Q: The target is a DUF3717 domain-containing protein from Burkholderia.

Target sequence: MPAKVSTVTIEHVETTINSLKAKRRFVAVDIAIEMKLATLGELYGQMLCEHTTAVDLRDLTEEQRRLLTEAA

Starting nanobody: EVQLVESGGGLVQPGGSLRLSCAASGFTESILVMSWVRQAPGKGLEWVATIIVRIGDTDYVDSVKGRFTISRDNAKKSLYLQMNSLRAEDTAVYYCAAVARSPDPSGRPFYYRGQGTLVTVSS

A: All structures and binding effects here are predictions from computer-built interfaces, not measurements.

Q: In the binder's CDR2, Ile55 rests against the target's Tyr44. What does I55L do?

A: Predicted binding is sharply reduced, and the mutant has no reliable placement on the target. Leucine is as large and about as oily as isoleucine but branches farther from the backbone, so shape probably matters here. The starting design stays as the template, the best design so far, on which each swap is made.

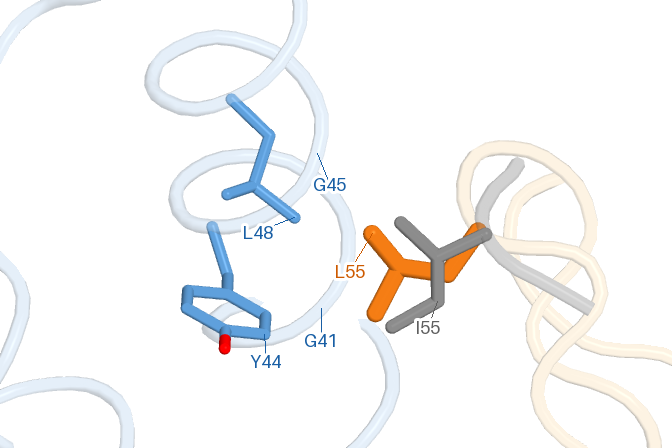
I55L, with the old side chain in gray, the new one in orange, and target Gly41, Tyr44, Gly45 and Leu48 in blue. Each close-up shows one of several predicted models, with close polar atoms joined by dashes; the text follows the consensus of the predictions, so the two can differ.

Q: Pro109 in CDR3 touches the target's Met35. How does P109L fare?

A: The predicted effect is positive. Leu109 meets the same target methionine, and its longer, more flexible side chain may cover that nonpolar surface better than the proline ring does. P109L becomes part of the template.

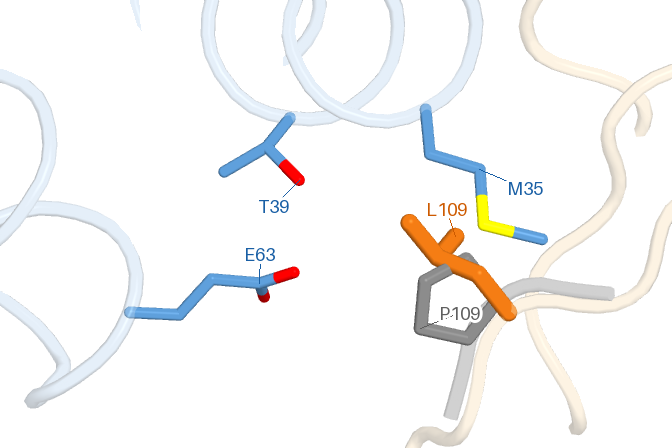
P109L beside target Met35, Thr39 and Glu63.

Q: Val99, also in CDR3, sits against target Glu34, Met35 and Ala38. What about V99L?

A: The modelled interaction gets much weaker. Leu99 keeps those partners, but binder Thr50 loses its hydrogen bond and packing with target Arg24, while binder Trp47 and Val61 pick up target Phe26. The extra bulk seems to nudge the nanobody into a poorer position, so Val99 stays.

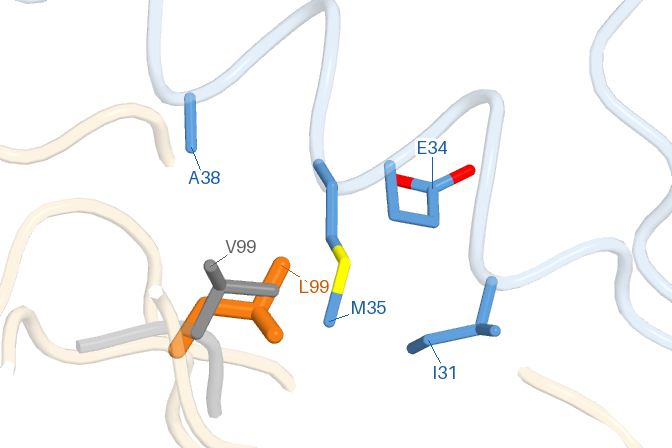
V99L among target Ile31, Glu34, Met35 and Ala38.

Q: The binder's Arg101 hydrogen-bonds to target Thr39 and forms salt bridges with target Glu42 and Glu63. What happens with R101Y?

A: This CDR3 swap is predicted to be very damaging, and no convincing bound arrangement emerges. Tyrosine is neutral, so the likely cost is the positive charge that suits this acidic patch.

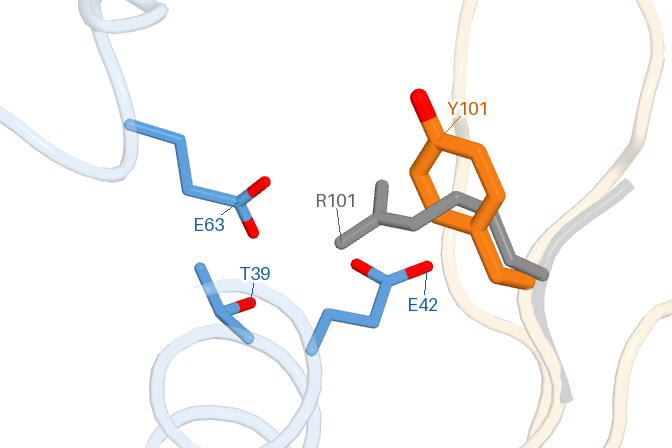
R101Y laid onto the template's pose, with target Thr39, Glu42 and Glu63.

Q: Back at binder Ile55, which contacts target Tyr44, what does I55F give?

A: Predicted binding is reduced. Phe55 lies against target Glu42, Gly45, Gln46 and Cys49 instead of Tyr44. Binder Leu45 gains backbone hydrogen bonds to target Ala28 and Val29, and binder Asp59 a salt bridge to target Lys21, but binder Thr50 and Arg54 let go of target Arg24 and Gly45, respectively. The ring apparently fits only by rearranging the interface, and the template keeps isoleucine.

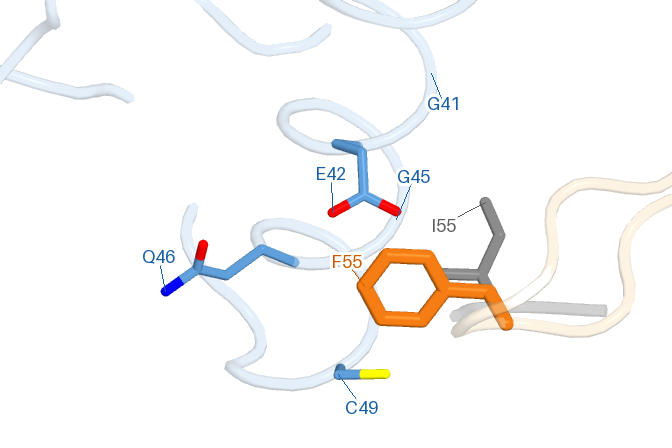
I55F, with the old binder laid onto the new pose, near target Glu42, Gly45, Gln46 and Cys49.

Q: Its CDR2 neighbour Arg54 lies along target Gly45 and Gln46. How does R54P turn out?

A: The modelled interaction gets stronger. Pro54 settles against target Gly41 and Glu42, and binder Leu109 now reaches target Ala38, although binder Thr50 gives up its hydrogen bond to target Arg24. A compact ring plausibly suits the helix surface left open by a glycine, and proline may also steady the loop. The template is now R54P+P109L.

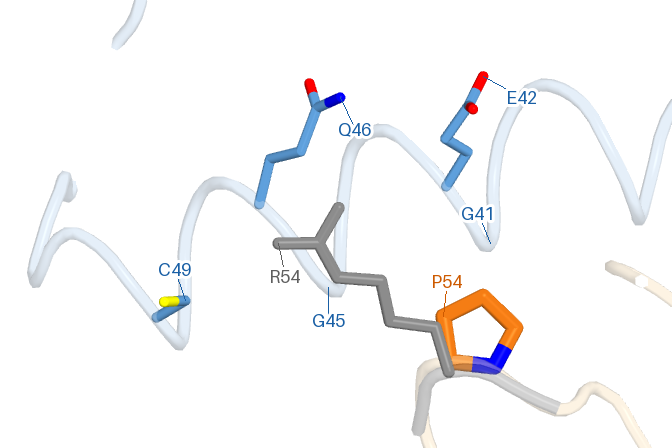
R54P with target Gly41, Glu42, Gly45 and Gln46.

Q: In CDR1, Val33 touches the target's Ala38. What is the effect of V33L?

A: It is predicted to be tolerated, with no clear gain. Leu33 extends to target Glu34 and Leu37 as well as Ala38, but binder Val99 loses target Glu34 and binder Leu109 loses target Ala38. The gains and losses may simply cancel, and valine is retained.

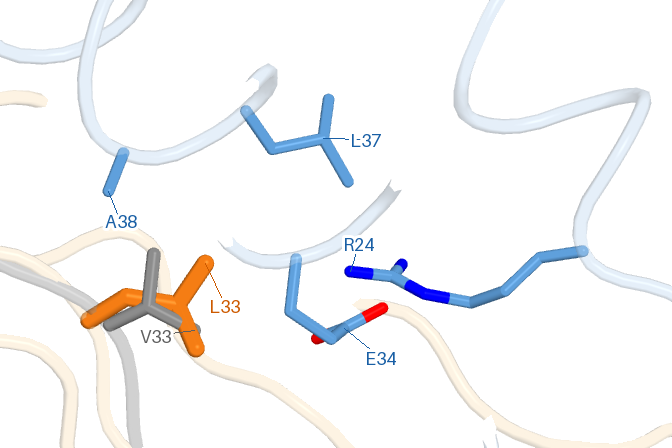
V33L near target Arg24, Glu34, Leu37 and Ala38.

Q: And V99H, at the binder valine that meets target Glu34, Met35 and Ala38?

A: The predicted effect is strongly negative, and the mutant cannot be placed with confidence. Histidine is larger and more polar than valine. Since nonpolar leucine also does badly, limited room against this helix is the simplest explanation.

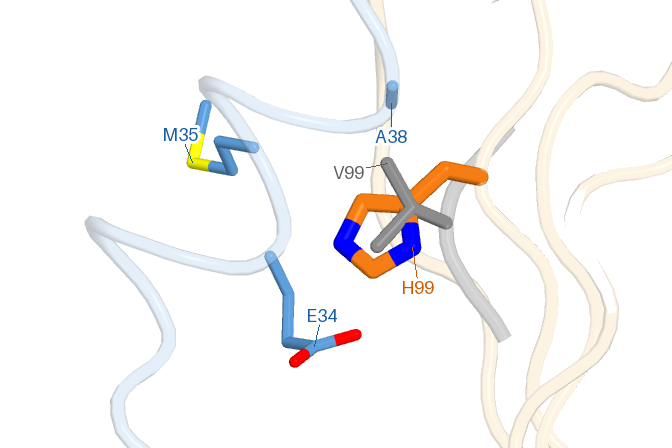
V99H facing target Glu34, Met35 and Ala38.

Q: Tyr111 in CDR3 leans on the target's Ile31. What comes of Y111F?

A: The swap is predicted to weaken binding greatly, leaving no dependable model of the complex. Only the hydroxyl is removed, which suggests that it matters. However, Tyr111 shows no hydrogen bond to the target, so the contacts don't explain the loss.

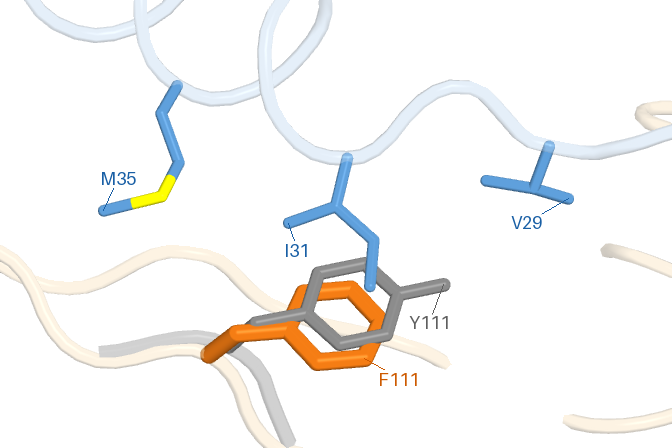
Y111F alongside target Val29, Ile31 and Met35.

Q: What if binder Ile55, next to target Tyr44, takes the swap I55E?

A: Predicted binding is far lower, and the nanobody's position becomes uncertain. A charged carboxylate is probably a poor substitute for hydrocarbon against the tyrosine ring. Taken with the leucine and phenylalanine mutants, this points to a need for both isoleucine's shape and its nonpolar character.

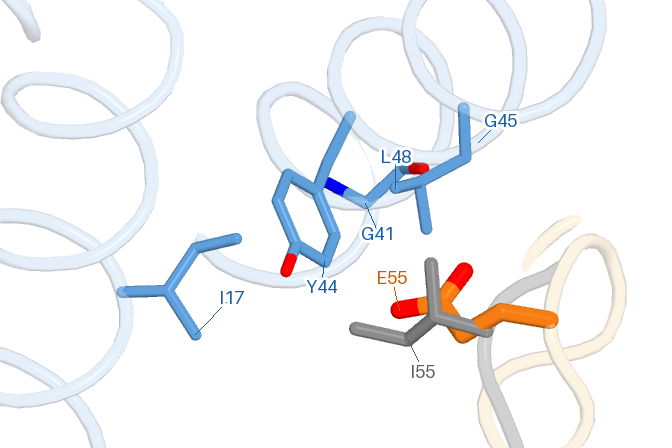
I55E with target Ile17, Gly41, Tyr44, Gly45 and Leu48.

Q: V33G removes the binder side chain that contacts target Ala38. What follows?

A: The modelled interaction gets weaker. Gly33 makes no lasting contact with the target. Binder Ser35 also loses its hydrogen bond to target Glu34, and binder Leu45 and Leu109 come away from target Val29 and Ala38, respectively. Glycine may leave a gap and loosen the surrounding backbone.

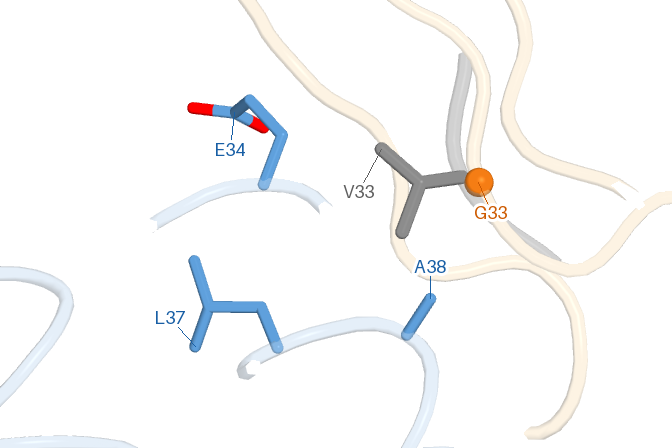
V33G opposite target Glu34, Leu37 and Ala38.

Q: Asp57 in CDR2 forms a salt bridge with the target's Lys21. How does D57G compare with the template?

A: Its predicted effect is negative. Gly57 has no stable partner on the target, while the other contacts hold. The missing charge pair is the likeliest cause, though added loop flexibility could contribute.

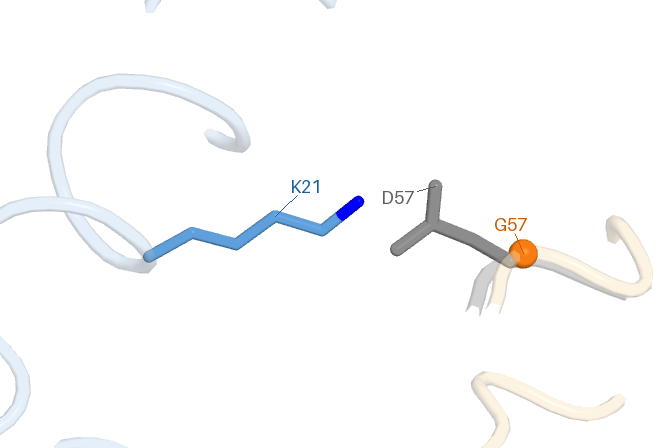
D57G and target Lys21.

Q: What about V33Y, which puts an aromatic ring where the binder's valine meets target Ala38?

A: That is predicted to weaken binding. Tyr33 hydrogen-bonds to target Arg24 and lies against Glu34, Leu37 and Ala38 on the target helix, and binder Ile52 gains target Gly41. Yet binder Ser35 and Val99 both lose target Glu34, and binder Leu109 loses target Ala38. The ring seems to make its contacts at its neighbours' expense, so Val33 remains.

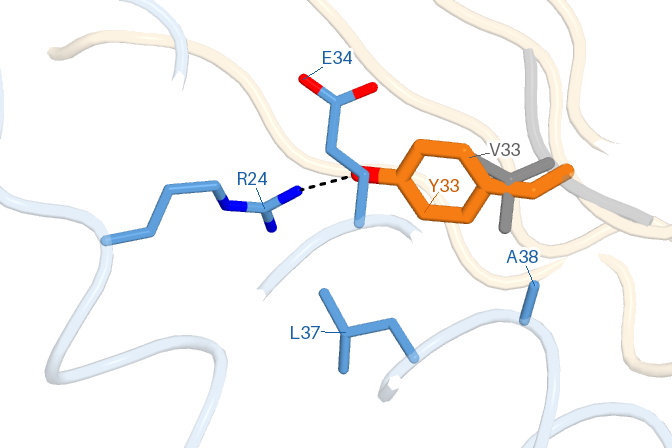
V33Y among target Arg24, Glu34, Leu37 and Ala38.

Q: Returning to binder Tyr111 and its contact with target Ile31, what does Y111V do?

A: Predicted binding is greatly reduced. Val111 touches target Met35 instead of Ile31. Binder Ser35 and Val99 part from target Glu34 and binder Leu45 from target Val29, although binder Val61 gains target Phe26. With phenylalanine also faring poorly, the position appears to need the whole tyrosine, both ring and hydroxyl.

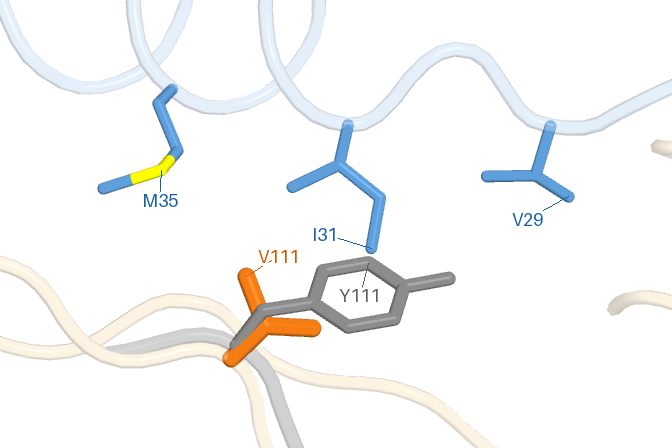
Y111V near target Val29, Ile31 and Met35.

Q: The template's Leu109 lies against target Met35 and Ala38. How does L109F do?

A: The modelled interaction becomes far weaker. Phe109 keeps both partners and adds target Thr39, so the contacts alone don't account for it. Perhaps a broad, rigid ring sits less comfortably on this helix than an aliphatic side chain. Leucine stays.

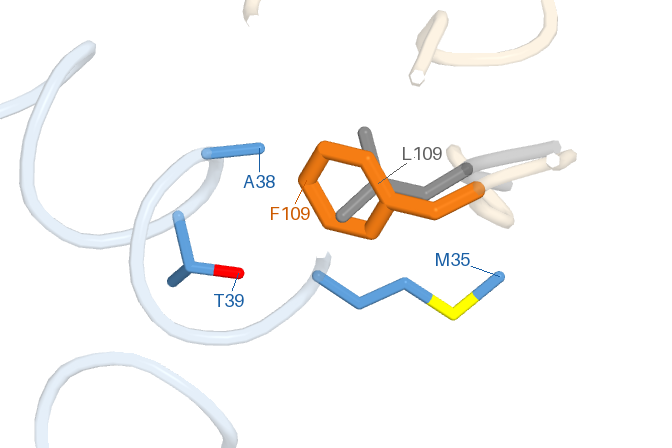
L109F beside target Met35, Ala38 and Thr39.

Q: Glu29 in CDR1 has no consistent contact with the target. What happens with E29S?

A: Predicted binding is essentially unchanged. Ser29 doesn't engage the target either, presumably because the position lies outside the interface. The swap is not carried forward.

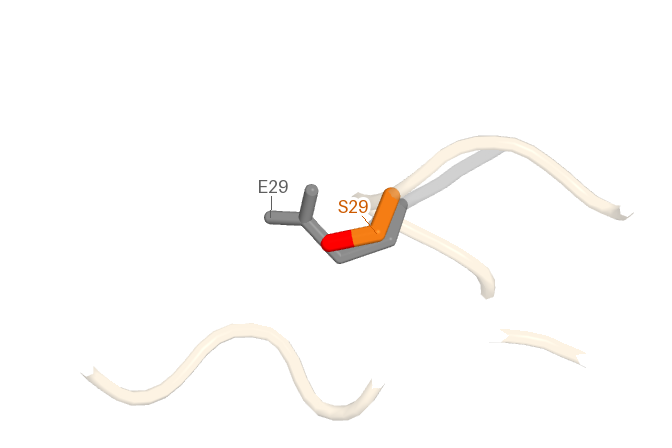
E29S, with no target residue near enough to be drawn.

Q: Thr58 in CDR2 only grazes the target's Lys21. And T58I?

A: The predicted effect is about neutral. Ile58 finds no regular partner, and binder Ser35 loses its hydrogen bond to target Glu34 at little apparent cost. This side chain probably contributes little to the interface, and the template keeps threonine.

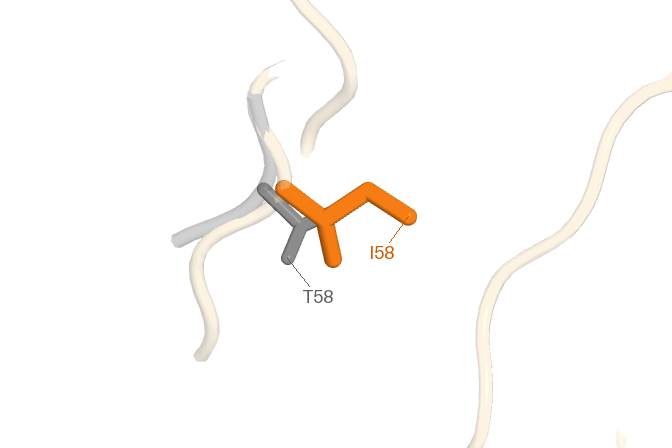
T58I, with no target residue within drawing range.

Q: Leu32 in CDR1 nestles against target Ala38 and Glu42. What does L32W bring?

A: It is predicted to be highly damaging, and no trustworthy binding geometry results. Tryptophan's double ring is probably too bulky for a spot so close to the target helix.

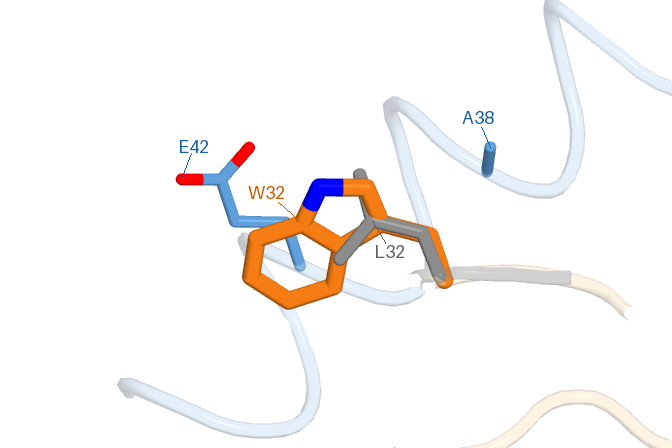
L32W facing target Ala38 and Glu42.

Q: Thr50 in CDR2 touches target Arg24 and hydrogen-bonds to target Glu34. How does T50Q fare?

A: This swap is predicted to be tolerated, about level with the template. Gln50 hydrogen-bonds to both target residues, while binder Ser35 loses its bond to target Glu34. That looks like an even trade of polar contacts, and Thr50 is kept.

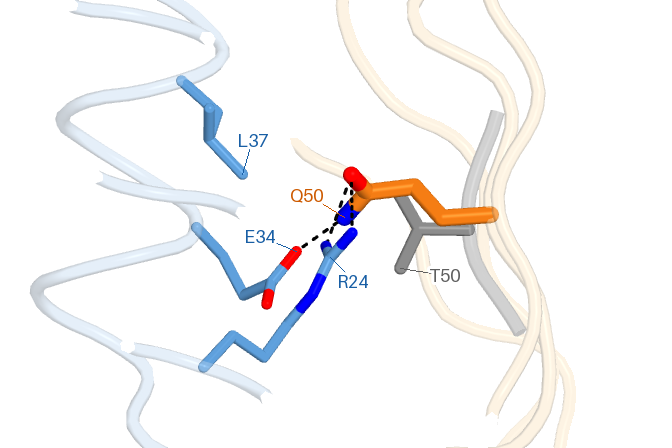
T50Q with target Arg24, Glu34 and Leu37.

Q: Which design ranks highest overall?

A: R54P+P109L does. Its predicted binding is much improved over the starting nanobody, and its interface is modelled with confidence.

Its sequence: EVQLVESGGGLVQPGGSLRLSCAASGFTESILVMSWVRQAPGKGLEWVATIIVPIGDTDYVDSVKGRFTISRDNAKKSLYLQMNSLRAEDTAVYYCAAVARSPDPSGRLFYYRGQGTLVTVSS

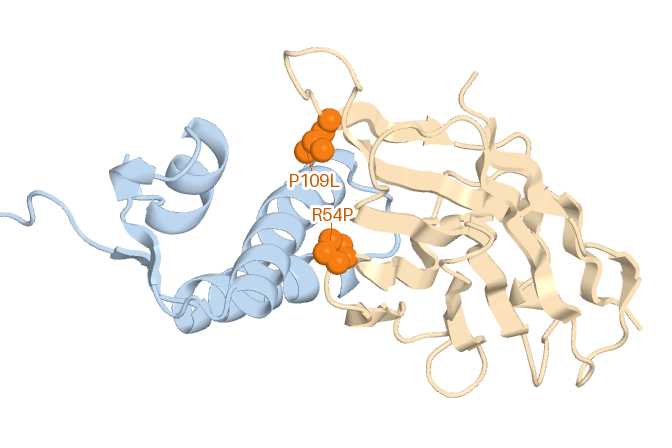
The whole final complex, with the target in pale blue, the binder in pale orange, and the changed binder side chains, Pro54 and Leu109, as orange spheres.

Q: What does this target want from a binder?

A: The predictions favor closely fitting, moderately sized nonpolar side chains along the target's helical surface from Ile31 to Tyr44. The advantageous choices are binder Pro54 against target Gly41 and Glu42, and binder Leu109 against target Met35 and Ala38. Binder Leu32, Val33 and Val99 also gather around that alanine, with leucine tolerated at position 33. At the two ends, binder Ile55 on target Tyr44 and binder Tyr111 on target Ile31 are preferred even to their close chemical relatives.

Around this core, the models favor complementary charges: binder Asp57 with target Lys21, binder Asp59 with target Arg24, and binder Arg101 with target Glu42. Binder position 50 can hydrogen-bond as either threonine or glutamine. The framework also takes part, though no swap probes it: its Val37 and Leu45 cover target Val29, and its Trp47 pairs backbone to backbone with target Val27.

The predictions argue against aromatic bulk at binder positions 32, 33, 55 and 109, larger residues at 99, glycine at 33, a negative charge at 55, and removing the charge at 57 or 101. A side chain that touches more of the target is not necessarily favored, especially when its neighbours lose their own contacts.